The problem at this site is to cover exposed nonpolar side chains while also satisfying the charges and backbone groups around them. The target is a cytosolic fatty-acid binding protein from Hymenolepididae, and the binder is a helical miniprotein of 64 residues. All structures and changes in binding described here are computed, not measured.

Target sequence: MEPFIGCWKYQTHENFDKFLNCVGVPYLISKIAVRMPASLSFARTENPDEYRTELSTITKTTGGIFKVGEGFQESTMRGGFMDSKIWLEDGVMKQEQNTDKGLIRTTRKIEGDTMFVTYNVGNIDSSQTYVKTS

Starting binder: SEFEEDLRKVLEEIMPEDEFFDLLRRVRASDMSIDEYIAKYAKDRGLSDDQHKALLKVVKKLFQ

The predicted pose of the binder on its target:
Amino acid sequence: MEPFIGCWKYQTHENFDKFLNCVGVPYLISKIAVRMPASLSFARTENPDEYRTELSTITKTTGGIFKVGEGFQESTMRGGFMDSKIWLEDGVMKQEQNTDKGLIRTTRKIEGDTMFVTYNVGNIDSSQTYVKTS
Amino acid sequence: SEFEEDLRKVLEEIMPEDEFFDLLRRVRASDMSIDEYIAKYAKDRGLSDDQHKALLKVVKKLFQ
């Protein structure tokens, strides 16, 4: 988890508007969302092996508290919660989120001060980059 | 669609995109309701009734 700890600012995307629409974000809102500033954070809590993740846009903050490899309830941009799990494979962070629109599979890989993120749901693939800010 | 027309009206007639994102930040940080904040903004900037309505609808949609 150590390389991921901190705050990351959204930079670029590919196909993320279609990904958002596929997971239930109305089309017009997804077009604005990919242009909106966003930040992602991972932090340790007071508890051992426990982390907090937050994804913040201007209008909403989502996330949850988790232990690596254990299922947890993660809040969603549309409201409500989803079953989520975050684990590591060879330094790559992997996440699975169960939604009414299907299983979302996410990978996060760090190269220098850049985080490369991939998303999959059904036949839709997307990506983002984030740059470390703190 | 109505949202697209309202959003285009906001960005073409009322404020540029960067200013719009700053407005969203201020609305989120405010103790005022969305209705109260946008009404004050509309009055302060002299927006027409159509501009006020479009802005309010867009901002409400983006927050829920």

The target presents a helix bearing L28, I29, I32 and R35, followed by M36 and P37, and a separate loop running from T57 to K60. Binder helix 1 lies against the target helix, while binder helices 2 and 4 reach both helix and loop. Each mutant is compared with the parent sequence, the best design up to that point.

If F3L, E4D and L24E are applied to the binder, predicted binding goes down. In the parent, F3 and E4 rest against target L28, and L24 against target I58. The mutant has no reliable pose, so its contacts are unknown. Putting a carboxylate beside an isoleucine is plausibly costly, though the three substitutions cannot be separated.

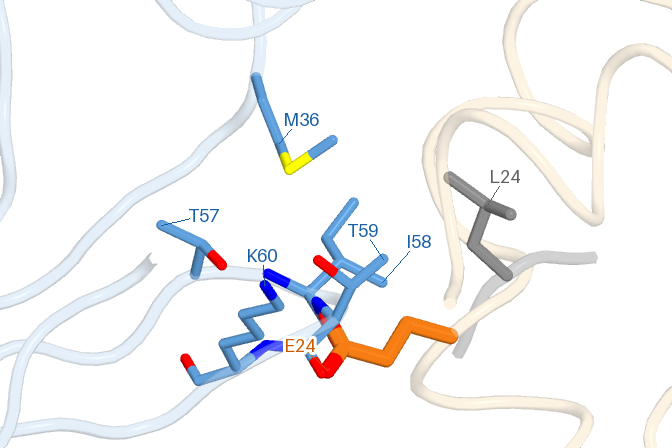
L24E is laid onto the parent's pose near target M36 and T57 to K60, with the old side chain gray, the new one orange and target residues blue. Here and below, any dashes link polar atoms that lie close in one sampled model; the text counts only contacts that most of the models share.

For the E17Q, F63Y mutant, binding probably persists about unchanged. In helix 2, the salt bridge from E17 to target R35 gives way to a hydrogen bond and packing from glutamine. Y63 lies on target T59 as F63 did, although binder L62 loses its backbone hydrogen bond to that threonine. Both replacements keep roughly the original shape, which may be why they are tolerated. The parent stays.

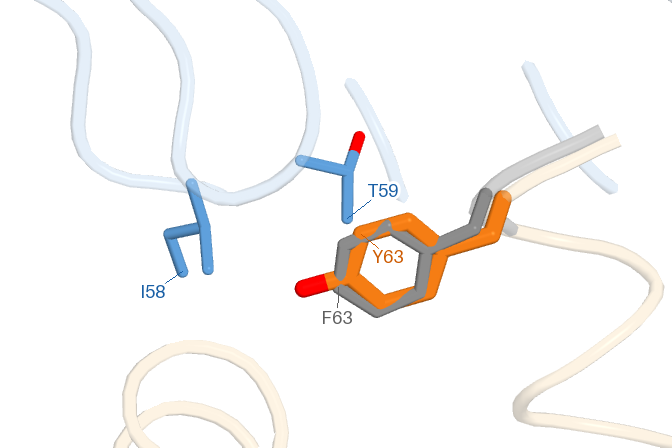
F63Y is shown beside target I58 and T59.

Following F3P and F63I, the binder is expected to hold the target less tightly. These remove the aromatic rings that touch target L28 and T59, and the model no longer places the binder with confidence. Proline may disturb the start of helix 1, and branched isoleucine may fit poorly where a flat ring sat.

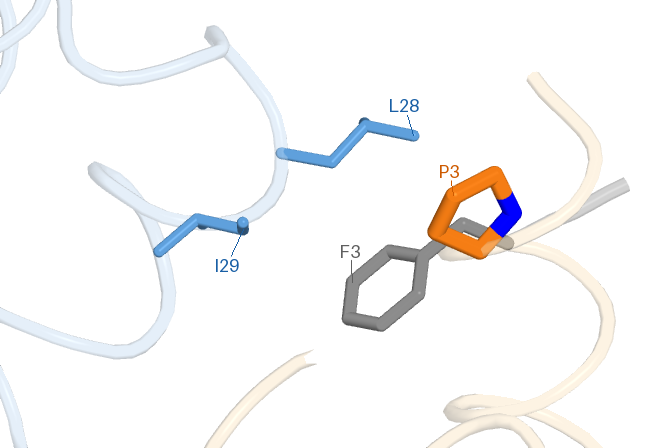
F3P is overlaid on the parent's pose near target L28 and I29.

With R28V and L62V, modelled binding falls. Binder R28 normally hydrogen-bonds to the backbone of target T57 and I58 while lying along I58 and T59. Binder L62 touches target I32 and makes a backbone hydrogen bond to T59. No dependable pose emerges, but valine is shorter than either residue and has no side-chain donor to replace the arginine's.

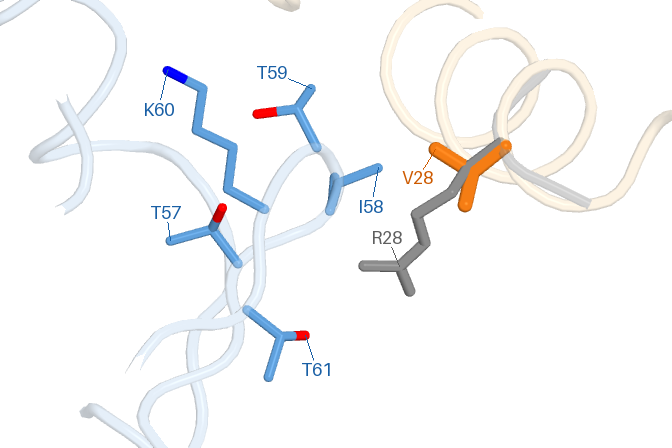
R28V is superimposed on the parent's pose beside target T57 to T61.

For E4Q with L62Y, binding probably deteriorates. The parent uses these positions to contact target L28 and I32, and the mutant's placement is uncertain. Glutamine keeps the shape of glutamate, so I suspect the tyrosine, which brings a hydroxyl toward a nonpolar surface, but the pair does not prove it.

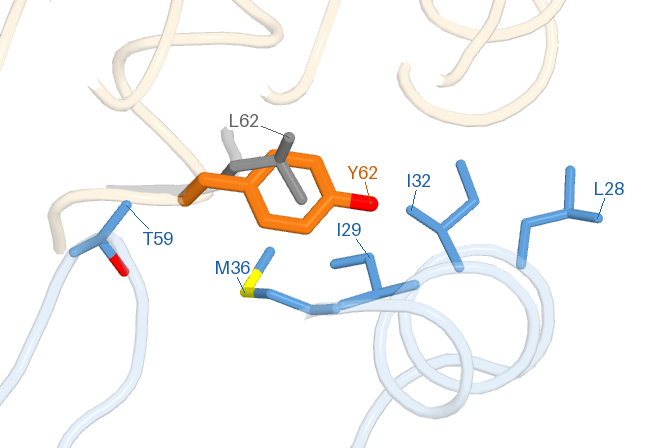
L62Y is shown with target L28, I29, I32, M36 and T59.

Following E17Q and R25V, the binder is predicted to bind less tightly, and its pose is unresolved. E17Q was tolerated earlier alongside F63Y, which points toward R25V without isolating it. The long aliphatic stem of binder R25 can lie on target I58, and valine may not reach.

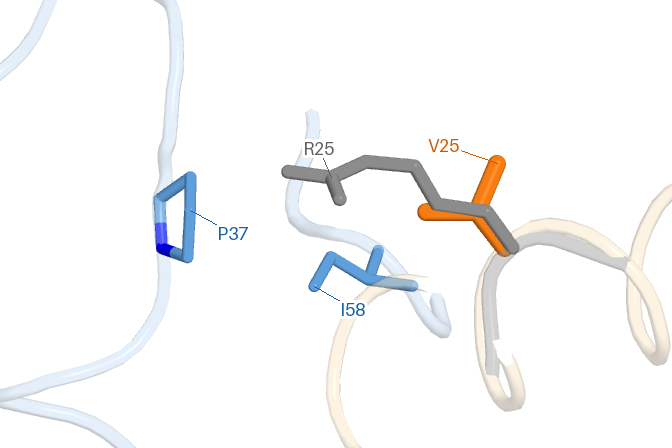
R25V is laid onto the parent's pose near target P37 and I58.

If F3L and K61A are applied, predicted binding goes up. Position 3 moves its contact from target L28 to I29, while A61 in helix 4 only grazes the I29 that lysine lay against. Trimming the lysine may remove a charge from a greasy patch and make room for the leucine. F3L also appeared in the first mutant, so its company evidently matters. Both substitutions enter the parent sequence.

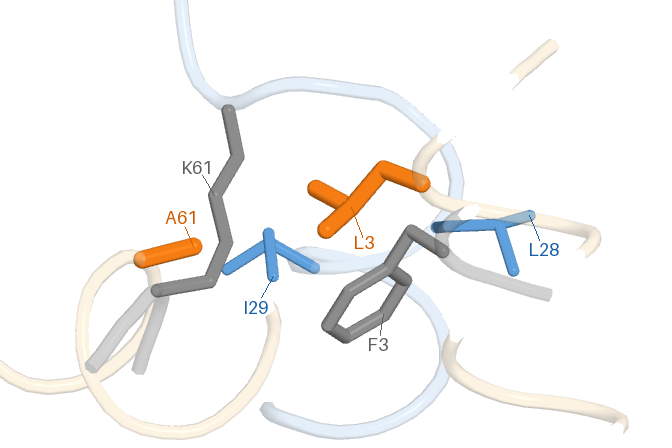
F3L and K61A are shown with target L28 and I29.

For the E4K, E17D, R25H mutant, binding probably deteriorates sharply. The original residues touch target L28, pair with R35 and cover I58, respectively. Without a trustworthy pose I can only infer causes: aspartate may be too short for the salt bridge, histidine lacks arginine's flexible stem, and lysine reverses a charge.

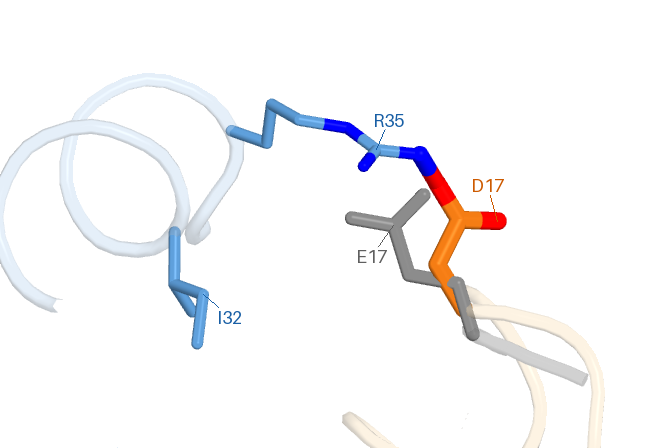
E17D is shown near target I32 and R35.

Following L7F, L24V and F63D, the binder is expected to bind far less tightly, again with no settled pose. In this parent, L7 just brushes target L28, while L24 and F63 both contact target T59. Shortening one and making the other a carboxylate could strip the nonpolar cover from that threonine, and the bulkier F7 may add strain.

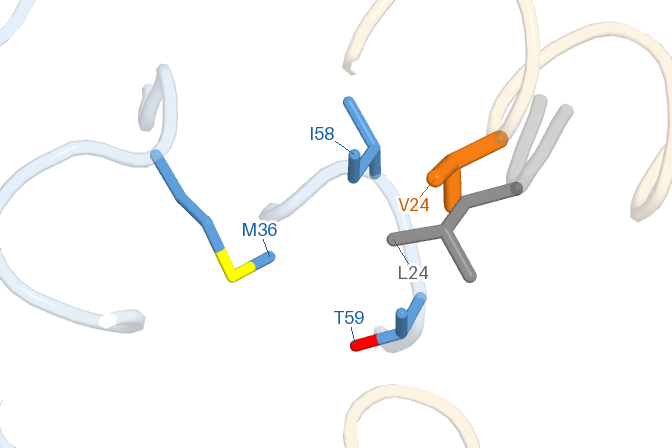
L24V is shown with target M36, I58 and T59.

If A61K and F63N are introduced, computed binding goes down. Lysine returns beside target I29, and a small amide replaces the ring on target T59. The mutant cannot be placed reliably, but both changes make nonpolar contacts more polar, and the first undoes half of the earlier favorable pair.

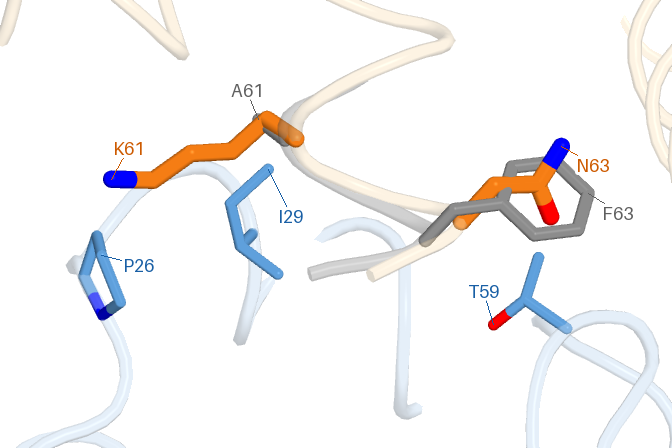
A61K and F63N are overlaid on the parent's pose near target P26, I29 and T59.

For K9I, L11F and L62F together, binding probably improves greatly. In helix 1, position 9 has no consistent target contact before or after, whereas F11 reaches target I32, which L11 did not steadily touch. L62 rested on target I29 in this parent; F62 spans I29, I32 and M36 and keeps the backbone hydrogen bond to T59. The two rings seem to fill out the hydrophobic center of the interface, though neither can be credited alone. All three substitutions are carried forward.

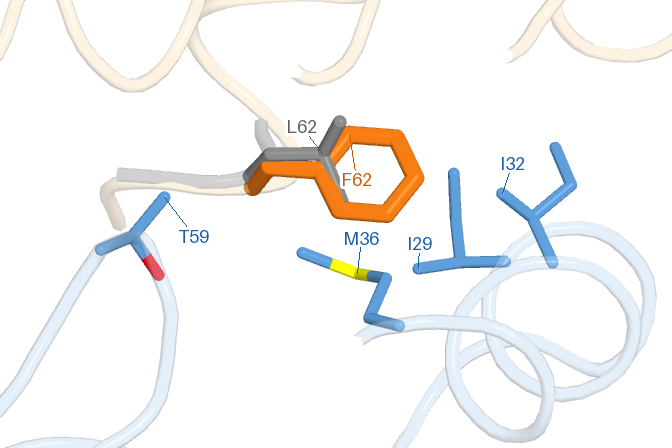
L62F is shown against target I29, I32, M36 and T59.

Following R28A, A61S and F63Y, the binder is predicted to bind far less tightly. Here the contacts are informative. In the parent, R28 hydrogen-bonds to the target backbone at T57 and I58 and also to T61, and lies along I58, T59 and K60. Alanine retains only a glancing contact with I58. Since S61 still meets target I29 and Y63 still meets T59, the lost arginine network is the likeliest cause.

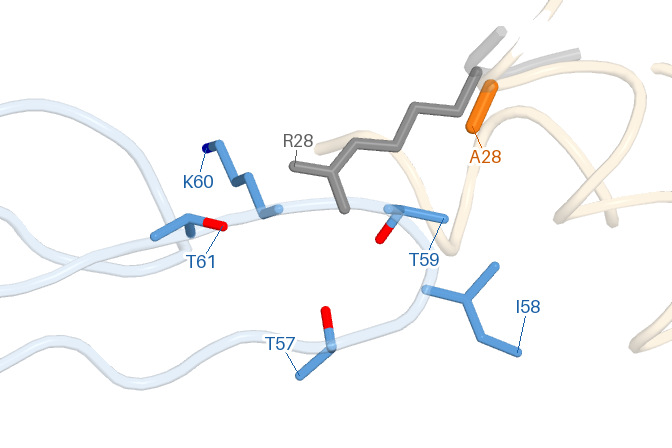
R28A is shown beside target T57 to T61.

If E4Q, R25K and F62Y are applied, modelled binding drops steeply and the pose becomes uncertain. All look conservative, but they alter the residues on target L28, on I58 and on the I29, I32, M36 patch. As with L62Y, burying a hydroxyl may be the trouble. Both tyrosine mutants also carry E4Q, however, so that substitution remains a suspect.

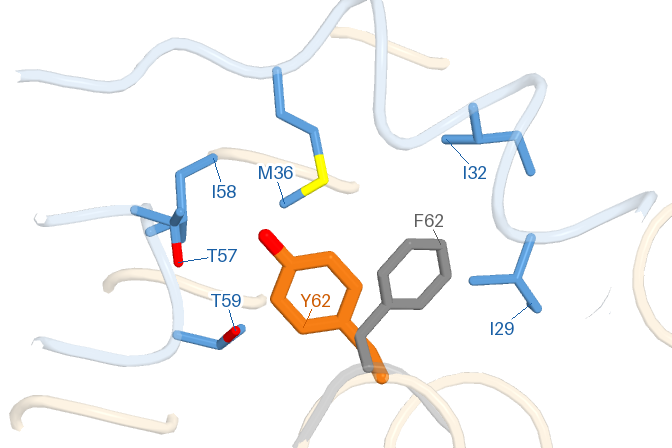
F62Y is laid onto the parent's pose among target I29, I32, M36 and T57 to T59.

For the L7V, E17K, R28M mutant, binding probably deteriorates severely. No convincing pose is found, and each change has a chemical liability. Valine shortens a side chain that now touches target L28 and I32, lysine puts a positive charge opposite target R35, and methionine offers much of arginine's length without its hydrogen-bond donors.

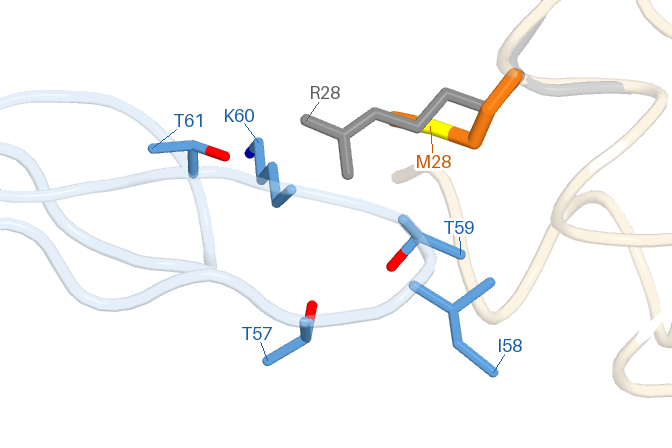
R28M is superimposed on the parent's pose beside target T57 to T61.

Following R28K, F62W and F63Y, the binder is expected to hold far less tightly, and its position is ill defined. Lysine keeps the charge but probably cannot reproduce the guanidinium's spread of hydrogen bonds to the target loop. Tryptophan may be too large for the space by target I29, I32 and M36. F63Y, which preserved the T59 contact twice before, seems the least likely cause.

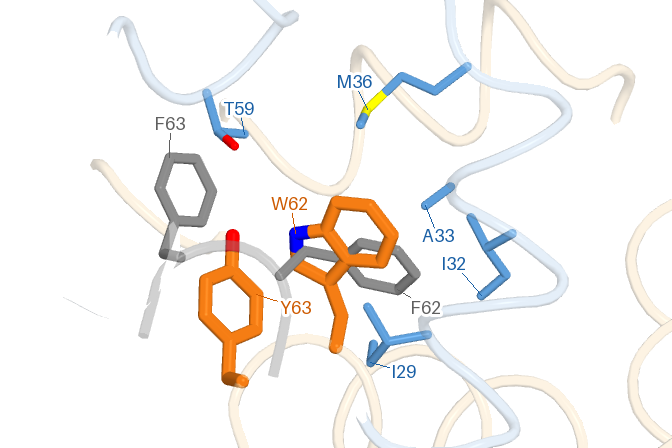
F62W and F63Y are shown with target I29, I32, A33, M36 and T59.

If F20L and K57R are applied, predicted binding stays about flat. These binder positions, in helices 2 and 4, make no lasting target contact in either form, consistent with the lack of effect. The parent is retained.

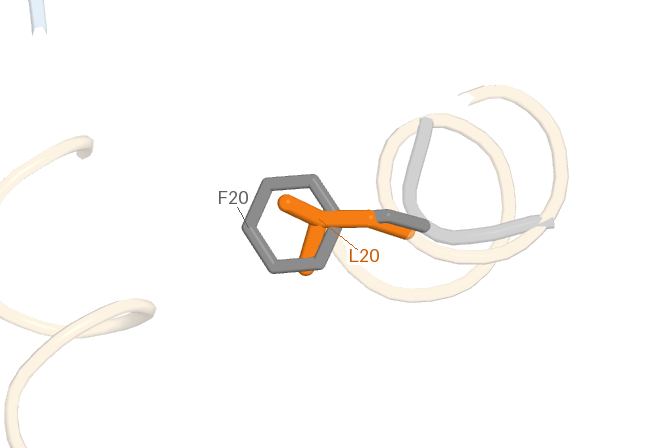
F20L is shown with no target residue close enough to be drawn.

The best design carries F3L, K9I, L11F, K61A and L62F. It has a confidently modelled interface and is predicted to bind far better than the starting binder.

Final binder: SELEEDLRIVFEEIMPEDEFFDLLRRVRASDMSIDEYIAKYAKDRGLSDDQHKALLKVVKAFFQ

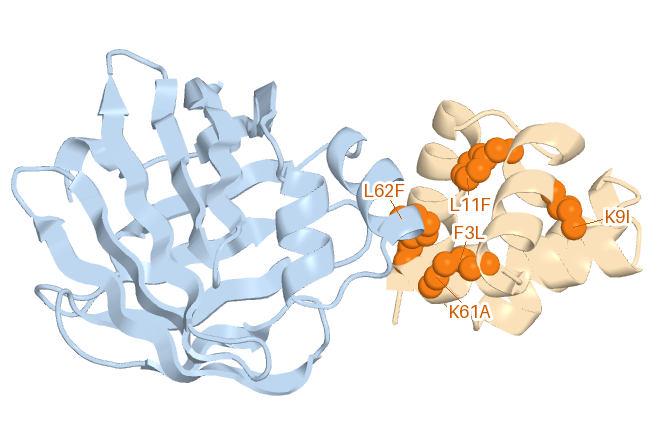
The whole final complex shows the target in pale blue and the binder in pale orange, with side chains that differ from the start as orange spheres.

The predictions favor broad nonpolar cover of the target's L28, I29, I32 and M36. The binder supplies it with leucines at 3 and 7, phenylalanines at 11 and 62, and a small alanine at 61, along with F21, which was never varied. For the target loop they favor arginine at binder position 28 to hydrogen-bond the backbone, R25 against I58, and L24 and an aromatic residue at 63 against T59. Opposite target R35, binder position 17 suits glutamate, with glutamine apparently tolerated.

The changes to avoid, bearing in mind that all came in combinations, are replacing binder R4-helix neighbors' packing partners with shorter side chains at 7, 24 or 25, any tested replacement of R28 or E4, aspartate or lysine at 17, small polar residues at 63, and valine, tyrosine or tryptophan at 62.